The site on this target, a DUF3237 domain-containing protein from Larsenimonas rhizosphaerae, posed a mixed chemical problem. Its prolines offered small nonpolar faces and backbone carbonyls, while several glutamates and an arginine lay among them. A binder had to cover the rings without stranding the charges. Every structure and every verdict on binding here came from prediction, and none was measured.

Target sequence: MATWNSLPSLSFLTEAEVHVAPPHELGHTGQGERLMFAIEGGRFSGPGLSGTILPGGADWAFQVSRTRIEISAHYLVEREDGVVLEITNEGTSCEVSPGIWQGETVARFRSRDPVQNHQMMIGRMRADTCQEPGIIRLAFWQVVVKGHAPA

Starting binder: MFEGVGNVLNRVDMDNLEPQYEEIKPALREAIAESLEIRGDIDSGALPLSEDEEDMVDFVGRHSVWALWGIEKGIAVSQVRSYLLKIRDAL

This is the structural model for those sequences.
């Protein structure tokens, strides 16, 4: 019987600066105040992915309390070589001091290039809503599981 | 609290906002700065406010950020009006 004798690890992949528009307030819809932040641009920069964030995506968020927002972003990134990746990123962000937000997310990257098909990415996000309104800073790590040979 | 932005928003013509943006923007900047100072004082325990007062400070601060950001970005005036009305009505 095979066992789970390898622990997963994290390998840094890339970081991002996501540019969003001021939100539309859609009202309370059961889980909190529903917000939509259009994604207008930005960049990914890192050893595992560099590219330009394309407009047209959005973060469909819930403000669940004064200091907690659930995020659900879906958008596209174009590499310099023209390959376009689809990105989903979901998680929770909390206000840790006035105007400063931090959070953890789970992301998926989908692409015709199999090197960029990452099904489980751990993300961290940070925003300074007063000094840099509309800029969301993220870093992403790939979850890596080393296999072992059966005895 | 927020007397500056309150005074401005009580006198502006909400049906003709764009010509008044240069008067509104400084009031929003003052409200943002005030909200950050008050929330820092709440977090340190230096200013004991009720839960309702804390919620109002956060609400005014957040909508002031969104309004100023929206004005500077040039978003639709109706969206800016929505933020400004929420600030005014909270005060």
């Amino acid at each position: 019987m095979a066992t789970w004798n390898s622990l997963p690890s994290l390998s840094f992949l890339t970081e991002a600066e996501v540019h969003v528009a001021p939100p539309h307030e859609l009202g309370h819809t059961g889980q909190g105040e529903r917000l939509m932040f259009a994604i207008e641009g930005g960049r990914f920069s890192g050893p595992g992915l560099s590219g330009t964030i394309l407009p047209g995506g959005a973060d469909w968020a819930f403000q669940v309390s004064r200091t907690r927002i659930e995020i659900s972003a879906h958008y596209l990134v174009e590499r310099e070589d023209g390959v376009v990746l689809e990105i989903t990123n979901e998680g929770t962000s909390c206000e840790v001091s006035p105007g400063i937000w931090q959070g953890e997310t789970v992301a998926r990257f989908r692409s015709r290039d199999p090197v960029q098909n990452h099904q489980m990415m751990i993300g961290r996000m940070r925003a300074d809503t007063c000094q840099e309104p509309g800029i969301i800073r993220l870093a992403f790590w790939q979850v890596v599981v080393k296999g072992h040979a059966p005895a | 609290m927020f007397e500056g932005v309150g005074n401005v928003l009580n006198r502006v013509d909400m049906d003709n906002l764009e010509p008044q943006y240069e008067e509104i923007k400084p009031a929003l900047r003052e409200a943002i700065a005030e909200s950050l100072e008050i929330r820092g004082d709440i977090d340190s325990g230096a200013l004991p406010l009720s839960e309702d007062e804390e919620d109002m400070v956060d609400f005014v601060g957040r909508h002031s950020v969104w309004a100023l950001w929206g004005i500077e970005k040039g978003i639709a005036v109706s969206q800016v009006r929505s933020y400004l009305l929420k600030i005014r009505d909270a005060l």

This 91-residue helical minibinder was the first parent, the best design so far against which a variant was judged. Its helix 2 met the target's Glu95, Pro98 and Cys130. Helix 3 ran from the target's Arg66 to the strand and loop spanning Val20 to Glu25, where helix 4 joined it.

## Round 1: positions 36, 69 and 86

Changing leucine 36 to valine, tryptophan 69 to lysine and lysine 86 to serine was predicted to destabilize the complex severely. The binder's Trp69, on helix 3, had covered the target's Val20, Ala21, Pro22, Pro133 and Gly134. Lysine kept only the prolines, adding a backbone hydrogen bond to Pro133. Val36 only grazed the target's Pro98 and Cys130, and Ser86 gave up the salt bridge to its Glu25. Lost coverage probably mattered, though no single change could be blamed. The parent stayed.

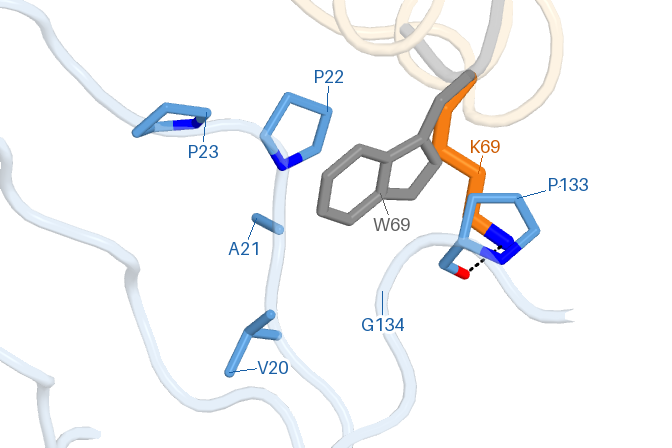
Tryptophan 69 to lysine, with the old side chain gray, the new one orange, and target residues including Pro22 and Pro133 blue. These views use one predicted model apiece and draw its polar contacts as dashes; the discussion ignores those that don't recur across predictions.

## Round 2: position 7

Asparagine 7 to aspartate left predicted stability essentially unchanged and was not kept. Neither side chain made steady contact with the target from this helix 1 position.

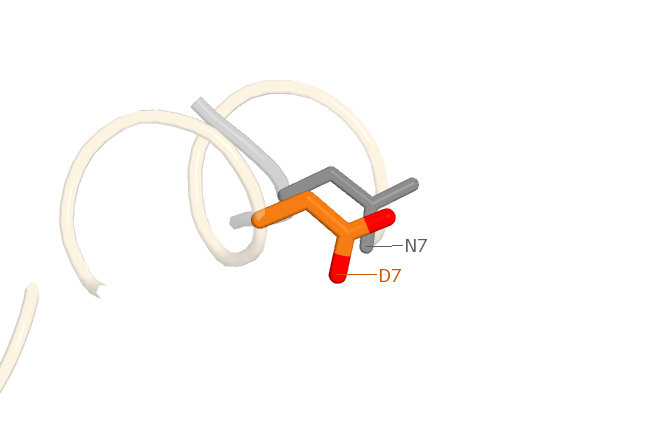
Asparagine 7 to aspartate, with no target residue near enough to draw.

## Round 3: positions 36, 39 and 79

Together, leucine 36 to isoleucine, arginine 39 to tyrosine and glutamine 79 to threonine were predicted to destabilize the complex, and were dropped. On helix 2, Tyr39 traded a salt bridge to the target's Glu95 for a hydrogen bond and added contacts with its Gly99 and Cys130, while Ile36 lost most of its packing. On helix 4, the shorter Thr79 lost glutamine's hydrogen bonds to the backbone of the target's Pro22 and Pro23. Tyrosine's new contacts apparently did not cover these losses.

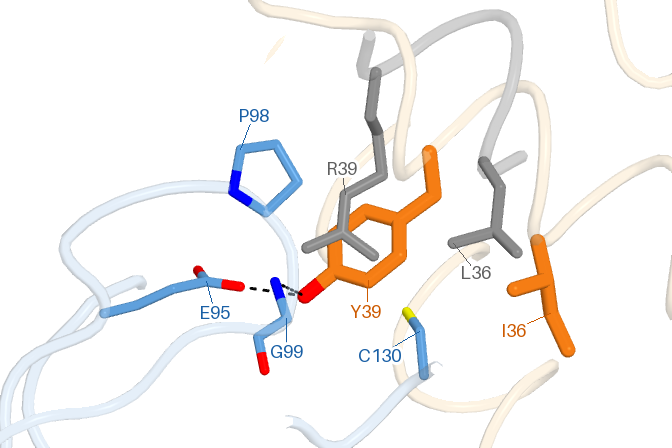
Arginine 39 to tyrosine and leucine 36 to isoleucine near the target's Glu95, Pro98, Gly99 and Cys130, with the old binder overlaid on the new pose.

## Round 4: position 33

The predicted complex was about as stable after changing alanine 33 to glutamate. This helix 2 position had no steady target contact before or after, and the parent stood.

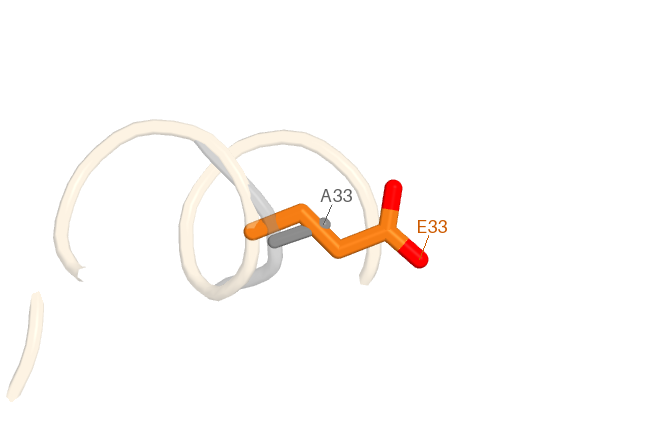
Alanine 33 to glutamate, with no target residue within drawing distance.

## Round 5: position 65

Valine 65 to glycine was predicted to destabilize the complex greatly and was discarded. The binder's Val65 had only brushed the target's Thr129 and Cys130, too little to explain the result, but the variant sat in a different pose. Glycine favors helices poorly and leaves a gap, so it may have unsettled helix 3.

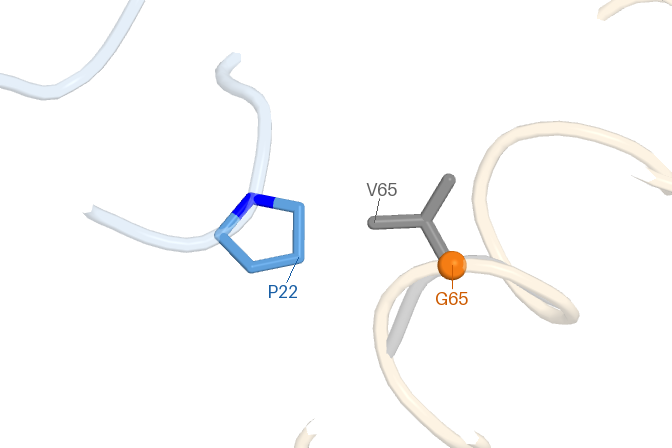
Valine 65 to glycine near the target's Pro22, with the old binder overlaid on the new pose.

## Round 6: positions 66, 73 and 79

Tryptophan 66 to tyrosine, lysine 73 to arginine and glutamine 79 to phenylalanine brought a large predicted destabilization, so the parent remained. On helix 3, Tyr66 still met the target's Pro23 and Glu25 but missed its Leu35. Arg73 kept the salt bridge to the target's Glu40, while exchanging packing on Ala21 and Pro22 for a backbone hydrogen bond to Val20. Phe79 rested against the target's His24, unable to replace glutamine's hydrogen bonds. All three loosened contacts along one stretch, and their effects may have added up.

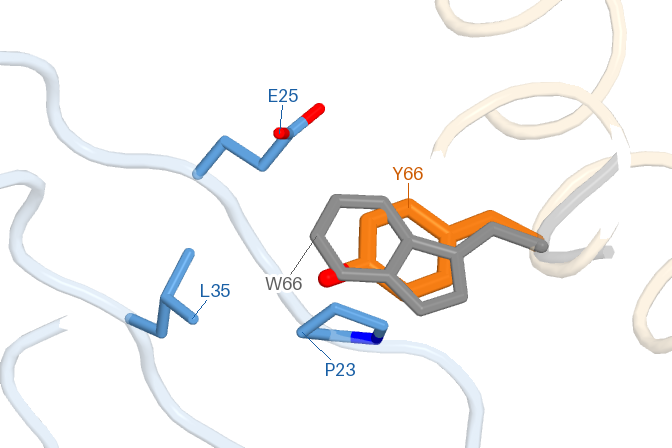
Tryptophan 66 to tyrosine beside the target's Pro23, Glu25 and Leu35.

## Round 7: position 79

On its own, glutamine 79 to tyrosine was predicted to destabilize the complex and was not retained. The ring leaned on the target's His24, and the hydrogen bonds to its Pro22 and Pro23 backbone disappeared. With nothing else changed, this suggested that a well-placed amide was worth more here than aromatic bulk.

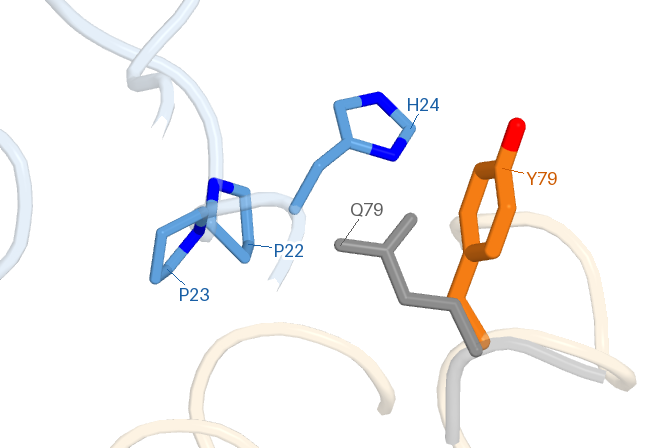
Glutamine 79 to tyrosine beside the target's Pro22, Pro23 and His24.

## Round 8: positions 39, 63 and 73

Arginine 39 to methionine, histidine 63 to phenylalanine and lysine 73 to arginine made the predicted complex less stable, and none was carried forward. Met39 kept the packing on the target's Pro98 but could not pair with its Glu95. Phe63, on helix 3, replaced a hydrogen bond to the target's Glu25 with simple contact, although the binder's Ser82 picked up a bond to that glutamate. Arg73 again held the target's Glu40 while leaving Ala21 and Pro22. Either the lost polar pairing or the lost packing could have been responsible.

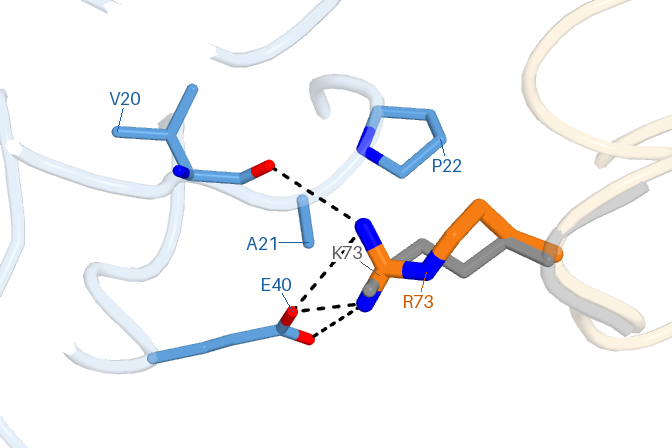
Lysine 73 to arginine beside the target's Val20, Ala21, Pro22 and Glu40.

## Round 9: position 36

Leucine 36 to isoleucine alone had no appreciable effect on predicted stability and was not adopted. Isoleucine kept the target's Pro98 but left its Cys130. Salt bridges from the binder's Arg39 and Glu54 also lapsed, suggesting some slack on this side. The result pointed toward positions 39 or 79 as the source of the loss in round 3.

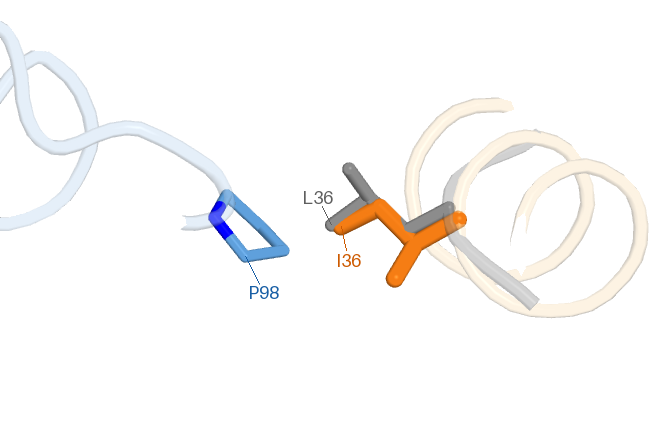
Leucine 36 to isoleucine near the target's Pro98, with the old binder overlaid on the new pose.

## Round 10: position 32

With isoleucine 32 to valine, predicted stability held level and the parent was unchanged. Both side chains merely skimmed the target's Cys130 from helix 2, so the missing carbon presumably had little to do.

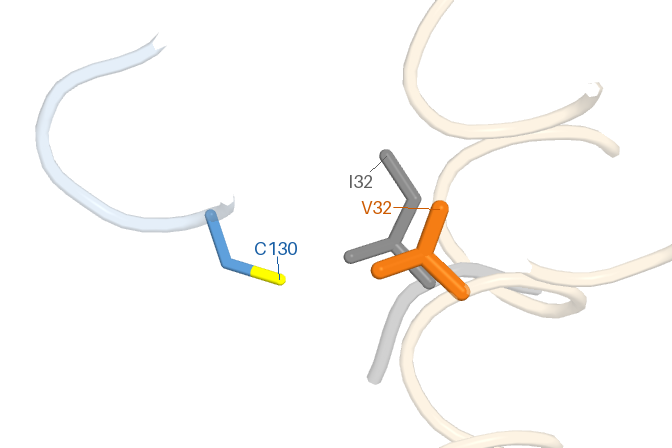
Isoleucine 32 to valine near the target's Cys130.

## Round 11: position 62

Arginine 62 to glutamine was predicted neither to stabilize nor to destabilize the complex, and was set aside. On helix 3, a glancing contact with the target's Gln63 and Arg66 became a hydrogen bond to Gln63. The binder's Arg39, Glu54 and Asp55 lost their salt bridges while its Asp58 gained one. These ion pairs looked fairly interchangeable.

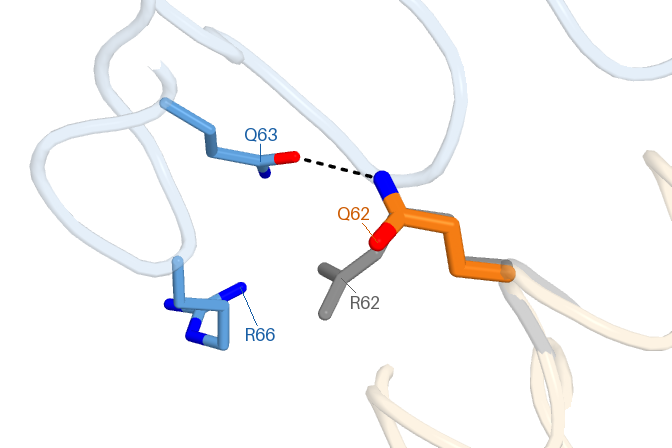
Arginine 62 to glutamine beside the target's Gln63 and Arg66.

## Round 12: positions 39, 70 and 82

Combining arginine 39 to isoleucine, glycine 70 to phenylalanine and serine 82 to alanine was predicted to destabilize the complex sharply. No reliable binding arrangement emerged, so new contacts could not be read. Isoleucine could not have kept a salt bridge to the target's Glu95, and alanine removed a hydroxyl near its Glu25. The binder's Gly70 had lain close to the target's Pro22, where a phenyl ring may not have fitted. The parent was kept.

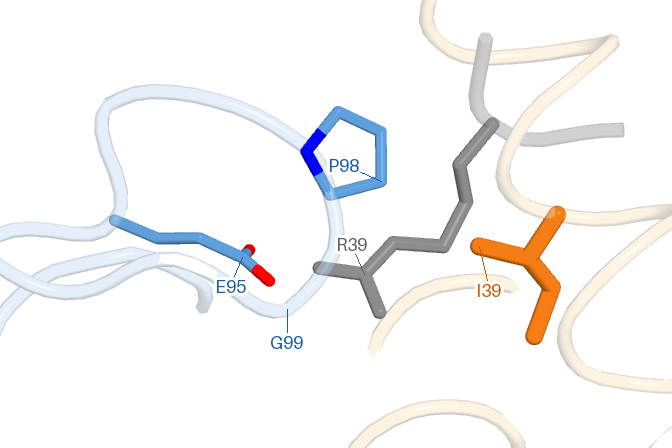
Arginine 39 to isoleucine near the target's Glu95, Pro98 and Gly99, with the variant overlaid on the parent's pose.

## Round 13: positions 69, 73 and 79

Tryptophan 69 to phenylalanine, lysine 73 to tyrosine and glutamine 79 to histidine caused a steep fall in predicted stability and were abandoned. The model could not place this binder with confidence either. All three original residues had met the target's Pro22. Shrinking the ring, removing the charge paired with the target's Glu40 and replacing the amide plausibly undid that cluster.

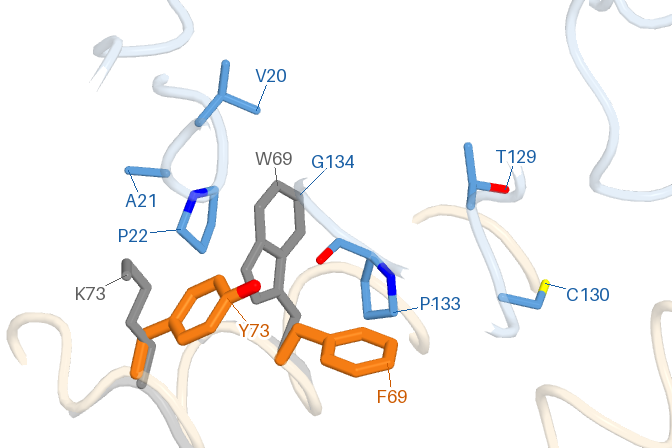
Tryptophan 69 to phenylalanine and lysine 73 to tyrosine near the target's Val20, Ala21, Pro22 and Pro133, with the variant overlaid on the parent's pose.

## Round 14: positions 36, 66 and 83

Changing leucine 36, tryptophan 66 and tyrosine 83 each to phenylalanine left the predicted complex about as stable, and the parent stayed. Phe36 added the target's Gly99 to its contacts, whereas Phe66 retained only the target's Pro23. On helix 4, Phe83 lost a hydrogen bond to that proline's backbone but lay against the target's Pro22, Pro23 and Glu25. These positions seemed tolerant, although gains and losses may have cancelled.

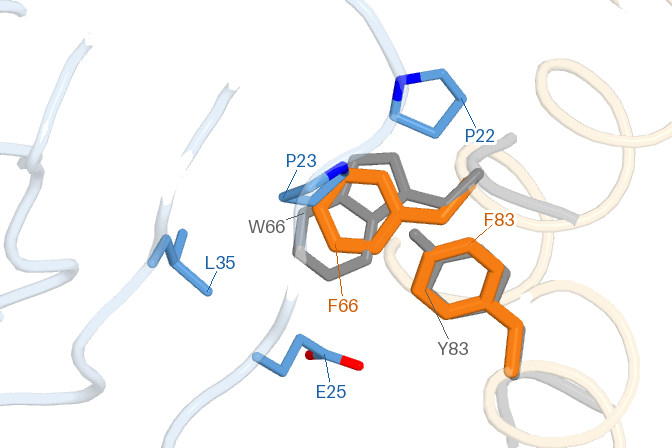
Tyrosine 83 and tryptophan 66 to phenylalanine beside the target's Pro22, Pro23, Glu25 and Leu35.

## Round 15: position 54

Glutamate 54 to leucine was predicted to stabilize the complex, and the variant became the new parent. The binder's Glu54, on helix 3, had formed a salt bridge with the target's Arg66. Leucine packed against that arginine instead, while the binder's Glu51 took up a salt bridge and Asp55 kept its own. Arginine has a hydrocarbon stem as well as a charged tip, and with acids already nearby, nonpolar cover was probably more useful than another carboxylate.

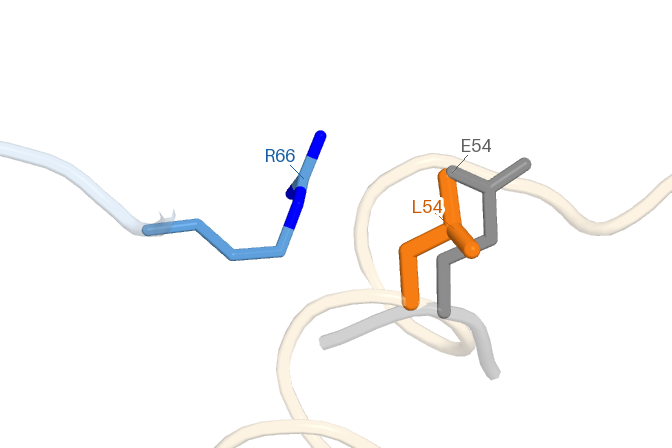
Glutamate 54 to leucine beside the target's Arg66.

## Round 16: positions 39, 55 and 62

Against this parent, arginine 39 to glutamine, aspartate 55 to glutamate and arginine 62 to tyrosine were predicted to destabilize the complex, and were not kept. Gln39 lost the salt bridge to the target's Glu95. Tyr62 moved from the target's Gln63 to hydrogen-bond with Glu95 and touch Trp101. Glu55 only packed against the target's Arg66, and the binder's Glu51 lost its bridge too. Losing the charge pairing around that arginine may have contributed.

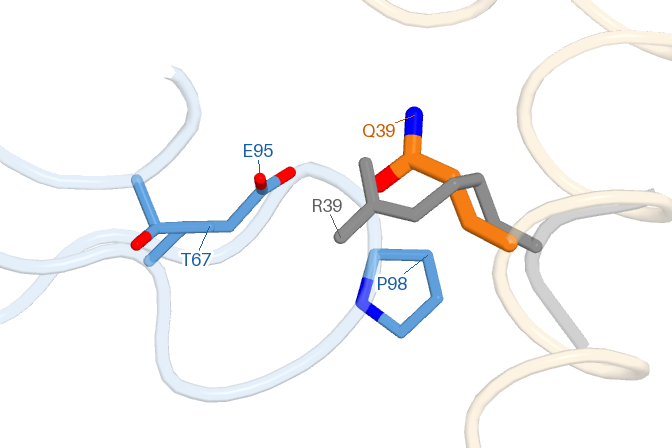
Arginine 39 to glutamine beside the target's Thr67, Glu95 and Pro98.

## Round 17: positions 54, 70 and 79

A large predicted destabilization followed leucine 54 to glutamate, glycine 70 to methionine and glutamine 79 to asparagine, so the parent stood. The binder's placement was too uncertain to assign contacts. The first change reversed round 15. Methionine may have crowded the target's Pro22, and asparagine, a carbon shorter than glutamine, may have fallen short of the target's backbone.

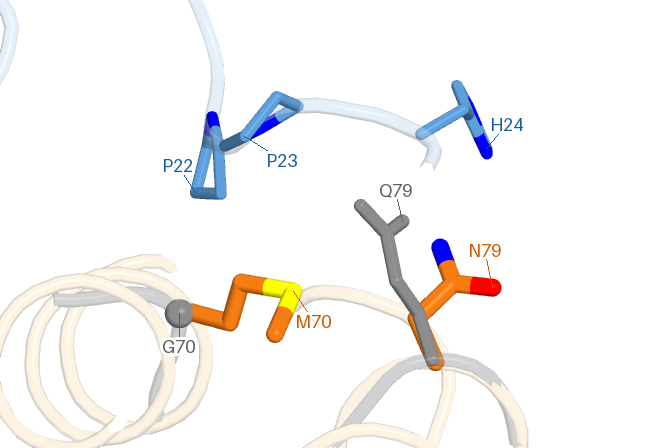
Glutamine 79 to asparagine and glycine 70 to methionine near the target's Pro22, Pro23 and His24, with the variant overlaid on the parent's pose.

## Round 18: positions 36, 58 and 66

Leucine 36 to methionine, aspartate 58 to serine and tryptophan 66 to tyrosine were together predicted to stabilize the complex, and all were kept. Met36 preserved the packing on the target's Pro98 and Cys130. Ser58 still touched the target's Arg66 but no longer held a negative charge near its Glu95. Tyr66 contacted only the target's Pro23, and the binder's Lys86 gained a salt bridge to the target's Glu33. Relief of charge repulsion was a plausible cause, but no change was isolated.

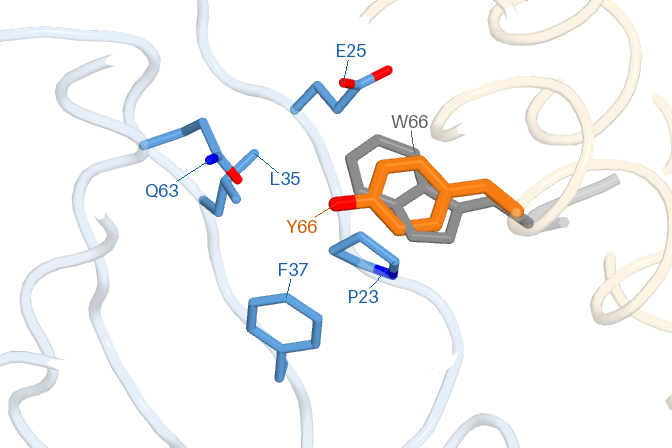
Tryptophan 66 to tyrosine near the target's Pro23, Glu25, Leu35, Phe37 and Gln63.

## What the target wanted

The round 18 design was the best overall, with a confidently modelled interface and greater predicted stability than the start. It carried Met36, Leu54, Ser58 and Tyr66.

Final binder: MFEGVGNVLNRVDMDNLEPQYEEIKPALREAIAESMEIRGDIDSGALPLSEDELDMVSFVGRHSVYALWGIEKGIAVSQVRSYLLKIRDAL

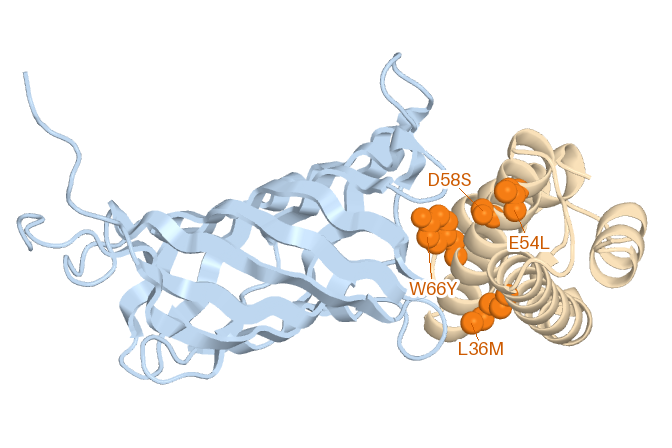
The final complex, with the target pale blue, the binder pale orange and side chains that differ from the start as orange spheres.

Around the target's Pro22 and Pro23, the predictions favored the binder's original cluster: Gln79 for backbone hydrogen bonds, the broad ring of Trp69, and Lys73 for both packing and pairing with the target's Glu40. Of these, only position 79 was tested alone. Tyrosine or phenylalanine served at binder positions 66 and 83, while the binder's His63 and Lys86 supplied polar partners for the target's Glu25.

At the other end, they favored leucine at binder position 54 against the target's Arg66, with Glu51 and Asp55 providing the charge. Position 36 accepted several sizeable nonpolar side chains, and the best design had a small neutral residue at 58. Arg39 looked worth keeping, though it was only replaced alongside other changes and its salt bridge sometimes lapsed without cost.

The predictions argued against glycine at binder position 65 and against giving up glutamine at 79. Less certainly, because the evidence came from combined changes, they disfavored bulk at 70, a smaller side chain at 69 and an acid at 58, close to the target's Glu95.